The starting design, a 65-residue minibinder, rested its third and fourth helices and the loop between them against a bacterial dinitrogenase iron-molybdenum cofactor biosynthesis protein.

Target sequence: MRVAISTLGPTLDDRLDERFGRATYLLVVDPEGRHVKVVDNRTNQQAMQGAGLGAAEKVLEHKARVVLTGHLGPKAFRALHEAGIEGFDGTGMTAREALDAWRAGRLNRLGQADAHQGLG

Starting binder: MTVEELFRLLERIGREGRPDAEEQAVRAMEESGLPLATQARIIDRIPERHSKALIKAFVRVVLAR

The binder's third helix lay along the target's Q49, G50, L53 and E57. Its loop met P74 and K75, and its fourth helix covered a patch running from L53 and L60 across to R78, A79, E82 and A83. All structures and binding effects here were computed rather than measured, however plausible they look. A script chose the swaps, making each candidate from the best design so far, called the parent.

The first candidate swapped L to E at position 36, R to Q at 45 and I to W at 55. L36 had touched the target's E57 and R45 its Q49, while I55 nestled among its L53, K75, R78 and A79. Predicted binding was far weaker. The binder settled differently, with W55 against the target's L60 and E61, and E36 near the like charge of its E82. Tryptophan may have been too bulky for isoleucine's niche.

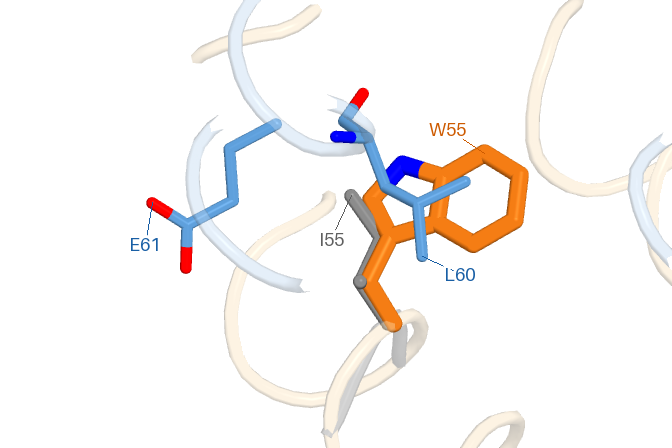
I to W at position 55 near target L60 and E61, with the old binder laid onto the new pose (old side chain gray, new orange, target residues blue). These views use one predicted model apiece and draw its polar contacts as dashes; the text follows the consensus of the predictions, so the two can differ.

Next came A to E at position 40, P to K at 47 and I to D at 55. A40 had shared the target's L53 with I55, and P47 had grazed its K75. These swaps were expected to reduce affinity sharply, and no reliable pose emerged. Putting two acids beside a leucine probably spoiled a hydrophobic contact.

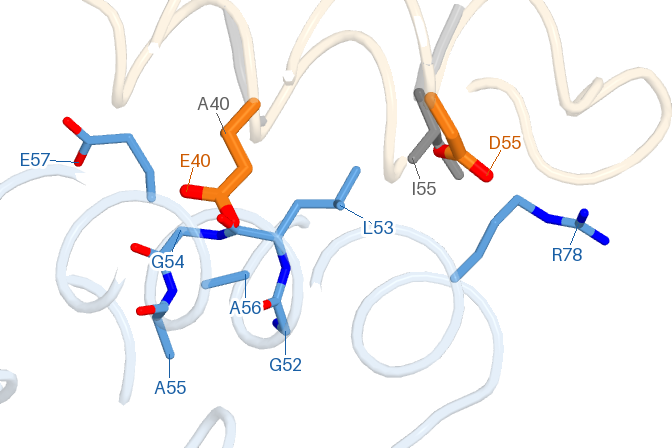
I to D at position 55 and A to E at 40, laid onto the parent's pose near target L53, E57 and R78.

Another candidate paired E to D at position 48, which rested on the target's P74, with I to Q at 55, beside its L53 and A79. It was predicted to bind much more weakly. Its placement was uncertain, though glutamine's polar amide would seem a poor match for those nonpolar neighbours.

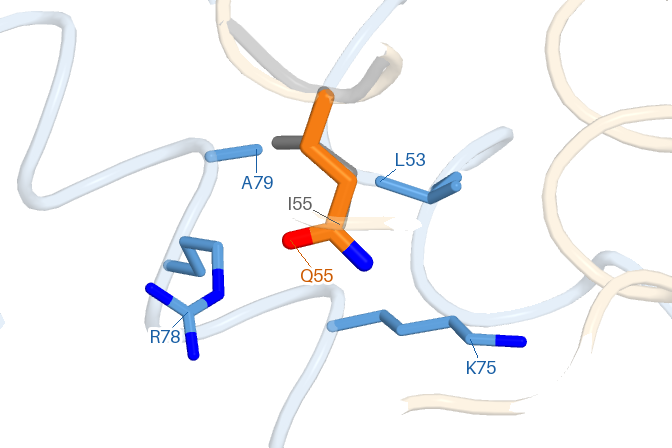
I to Q at position 55, laid onto the parent's pose among target L53, K75, R78 and A79.

L to I at position 36, R to I at 45 and I to L at 55 altered the contacts with the target's E57, Q49 and L53 patch, respectively. Predicted binding fell steeply. I36 and I45 kept the same partners, but L55 no longer reached the target's A79, and the binder's D44 lost a salt bridge to its K75. Shape may matter at 55 as well as hydrophobicity.

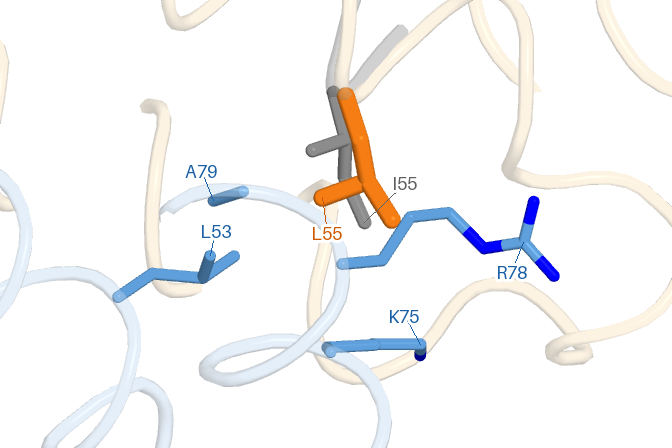
I to L at position 55, with target L53, K75, R78 and A79.

A to K at position 40 came with V to I at 59. The alanine had touched the target's L53, and the valine its A79, E82 and A83. Predicted binding was about the same, so the parent stayed. The pose changed, however, placing K40 on the target's L60 and A83 and I59 on its E57 and L60. That says little about how either swap would suit the original arrangement.

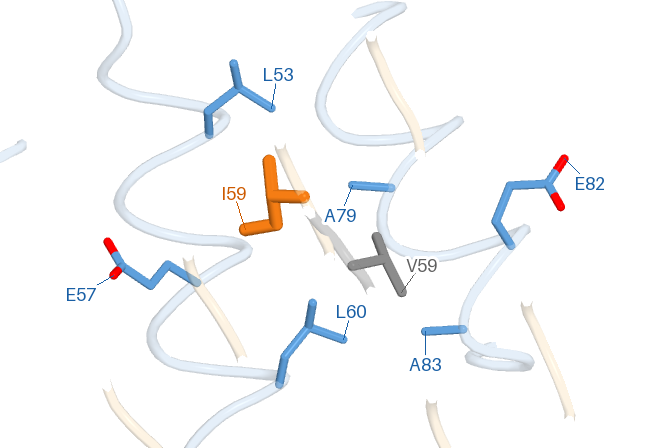
V to I at position 59, with target L53, E57, L60, A79, E82 and A83.

Two tyrosines followed, R to Y at position 41 and D to Y at 44. R41 had only skimmed the target's T43, Q49 and G50, whereas D44 hydrogen-bonded to its G50 backbone and held its K75 through a backbone hydrogen bond and a salt bridge. A large loss of affinity was expected. Neither tyrosine found a lasting partner, and the binder shifted, pulling I55 off the target's L53. A ring probably fitted poorly where D44 had approached the backbone.

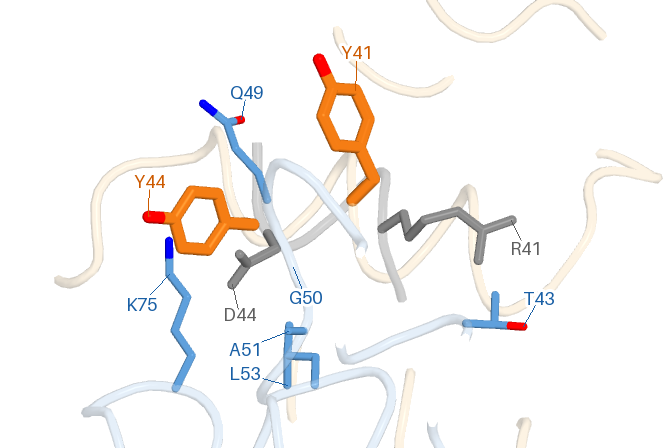
D to Y at position 44 and R to Y at 41, with target T43, Q49, G50 and K75.

The next candidate carried E to Y at position 48, K to Q at 52 and I to W at 55. E48 had touched the target's P74, K52 its similarly charged R78, and I55 its L53 patch. The result was predicted to bind far more weakly. All three new residues gathered around the target's E61 in a different pose. W55 again lay on its L60, reinforcing the suspicion that tryptophan did not fit the original niche.

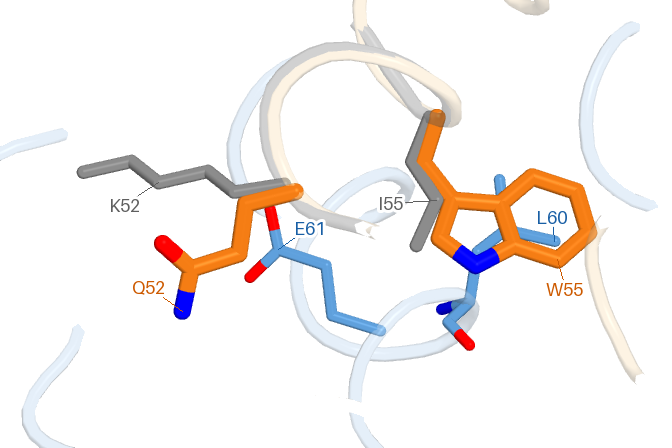
I to W at position 55 and K to Q at 52 near target L60 and E61, with the old binder laid onto the new pose.

R to K at position 45, I to V at 46 and S to A at 51 came next. R45 had leaned on the target's Q49, I46 made a backbone hydrogen bond with its K75, and S51 brushed that lysine. Predicted binding was much weaker. V46 kept the hydrogen bond, but K45 left Q49 and the binder's D44 lost its salt bridge. These small changes do not readily explain so large a drop.

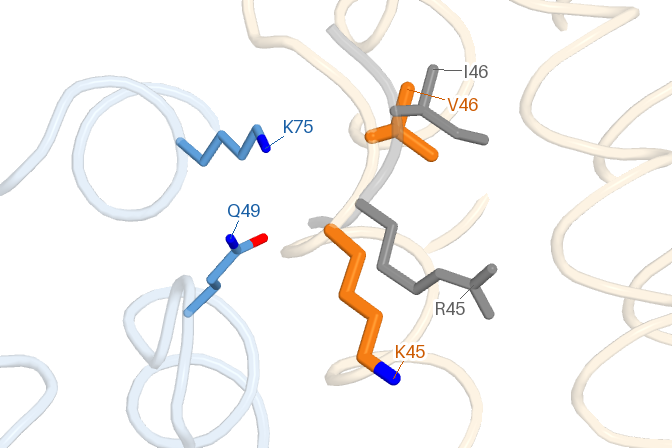
I to V at position 46 and R to K at 45, with target Q49 and K75.

R to V at position 41 and S to F at 51 replaced two residues with only glancing contacts, while K to R at 56 replaced one resting on the target's E82. The combination was expected to reduce affinity. Yet V41 met the target's Q49, F51 lay across its P74, K75 and R78, and R56 formed a salt bridge with E82. The added contacts leave the loss unexplained.

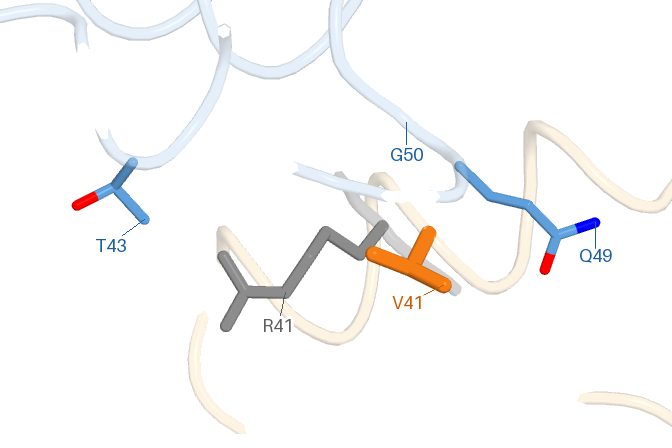
R to V at position 41, with target T43, Q49 and G50.

Then came R to L at position 41, E to F at 48 and I to M at 55, respectively at the interface's edge, on the target's P74 and against its L53. Predicted binding dropped a long way, with no trustworthy pose to inspect. Flexible methionine may have been a poor substitute for branched isoleucine, although the other swaps could be responsible.

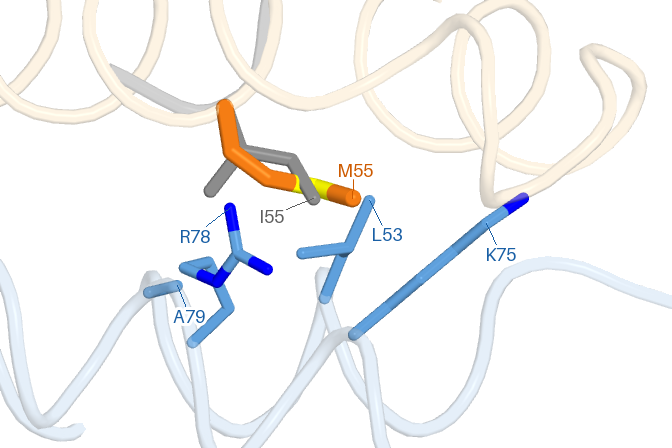
I to M at position 55, laid onto the parent's pose among target L53, K75, R78 and A79.

D to Q at position 44 was joined by L to Q at 63. D44 had bonded to the target's G50 and K75, while L63 hardly reached its L60 and A83. This candidate was predicted to bind more tightly and became the parent. Q44 gave up the salt bridge and G50 hydrogen bond, kept the backbone bond with K75, and hydrogen-bonded to the target's G52 and L53 backbone. Q63 settled against L60 and A83. Glutamine's longer reach plausibly suited the exposed backbone at the start of the target's helix, though either swap could have supplied the gain.

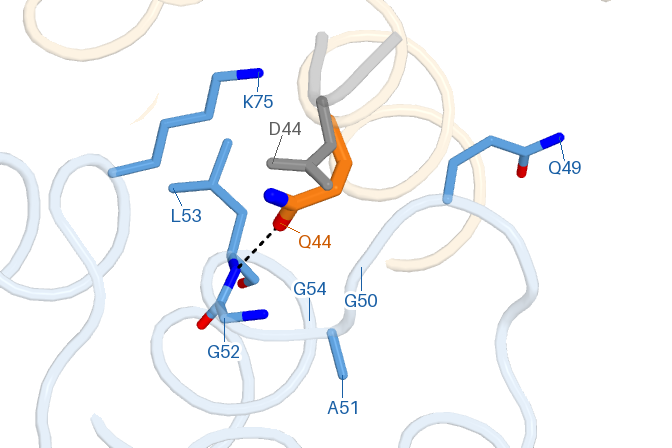
D to Q at position 44, with target G50, G52, L53 and K75.

With both glutamines retained, the next swaps were P to K at position 47, E to D at 48 and K to Q at 56, previously near the target's K75, P74 and E82, respectively. Predicted binding was far weaker. In a new pose, D48 formed a salt bridge with the target's K63 and Q56 hydrogen-bonded to its E57, while K47 had no stable partner. Losing proline may have loosened the loop.

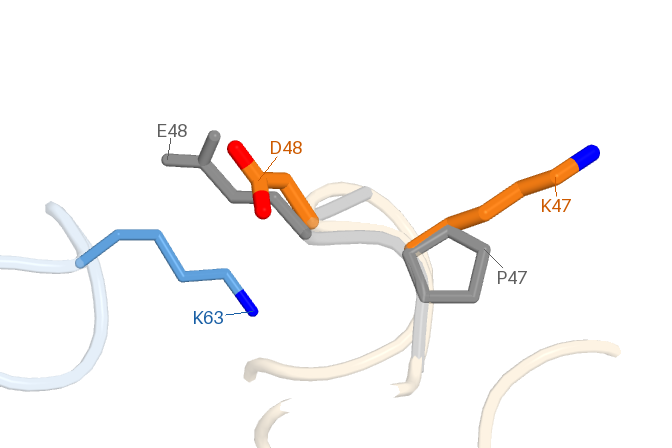
E to D at position 48 and P to K at 47 near target K63, with the old binder laid onto the new pose.

R to Q at position 41, P to M at 47 and K to A at 56 removed light contacts with the target's T43 and K75 and a firmer one with its E82. These were expected to reduce affinity greatly. No dependable pose was found, so loop flexibility and the lost lysine remain only possible explanations.

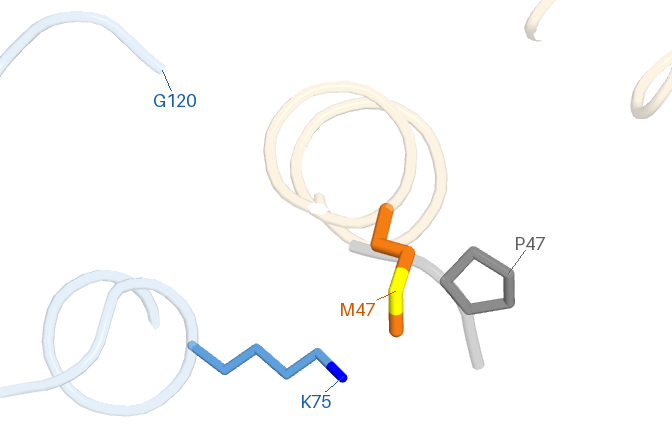
P to M at position 47, laid onto the parent's pose near target K75 and G120.

L to M at position 36, A to K at 40 and R to H at 45 changed the residues facing the target's E57, L53 and Q49. The candidate was predicted to bind much more weakly. H45 kept Q49, M36 nearly left E57, and K40 formed a salt bridge with it. However, the binder's Q44 lost its bond to the target's G52 and I55 lost L53, perhaps outweighing the new charge pair.

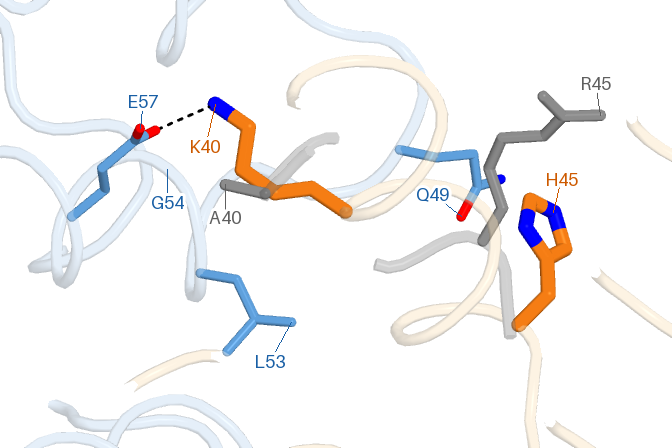
A to K at position 40 and R to H at 45, with target Q49, L53, G54 and E57.

A to M at position 40, R to V at 45 and K to R at 56 followed, at sites touching the target's L53, Q49 and E82. Predicted binding weakened markedly. V45 and R56 kept their partners, and M40 spread over the target's L53, G54 and E57. Meanwhile, the binder's Q44 lost its bonds to G52 and L53, and I55 again left L53. In this pose, a long side chain at 40 may crowd out its neighbours.

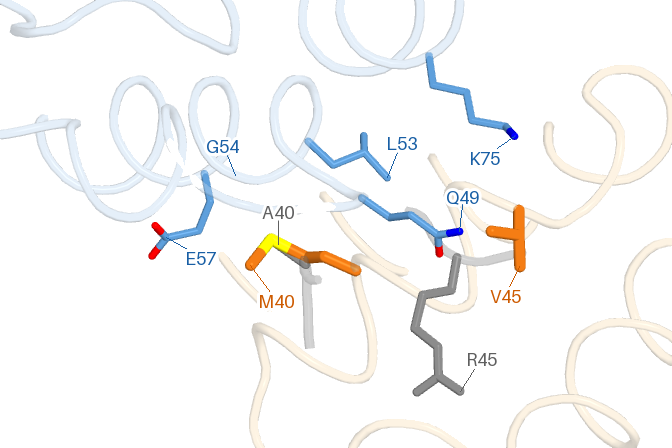
A to M at position 40 and R to V at 45, with target Q49, L53, G54 and E57.

Another candidate combined E to I at position 48, K to E at 52 and F to M at 58, which had touched the target's P74, R78 and E57, respectively. Predicted binding was stronger, and all three swaps were kept. I48 covered the target's P74, K75 and R78, M58 met its L53, and E52 made no persistent contact. Likely contributors, none tested alone, were added hydrophobic contact and the removal of a positive charge beside R78.

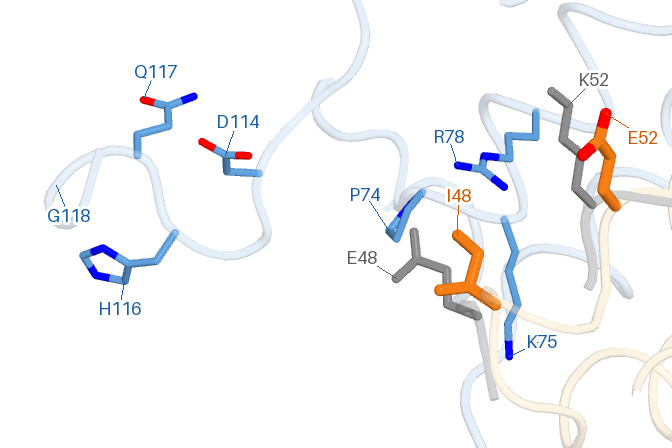
E to I at position 48 and K to E at 52, with target P74, K75 and R78.

That candidate was the best overall, carrying Q44, I48, E52, M58 and Q63. It had a confidently modelled interface and was predicted to bind far more tightly than the starting design.

Final binder: MTVEELFRLLERIGREGRPDAEEQAVRAMEESGLPLATQARIIQRIPIRHSEALIKAMVRVVQAR

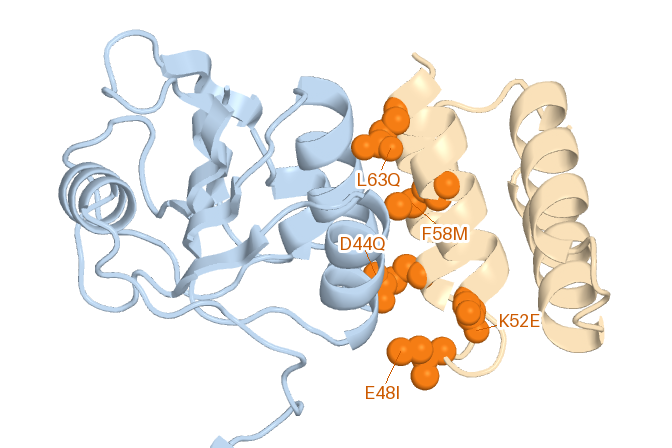
The final complex, with the target pale blue, the binder pale orange and side chains that differ from the start as orange spheres.

For this target, the predictions favor a hydrophobic cluster around its L53, supplied by the binder's small A40, I43, I55 and M58. Isoleucine at 55 looks especially worth keeping: every candidate replacing it fared far worse, though each carried other swaps. The models also favor glutamine at binder position 44 for the target's G52 and L53 backbone, and isoleucine at 48 against its P74 and the carbon stretches of K75 and R78. The binder's V59 covers the target's A79 and A83, while V62 and Q63 meet its L60.

The predictions lean against bulk at binder positions 40, 44 and 55, a positive charge at 52, and replacing P47 or R45, although grouped swaps make these cautions tentative. New salt bridges did not ensure stronger predicted binding, and both improvements preserved the original pose and the binder's hold on the target's L53.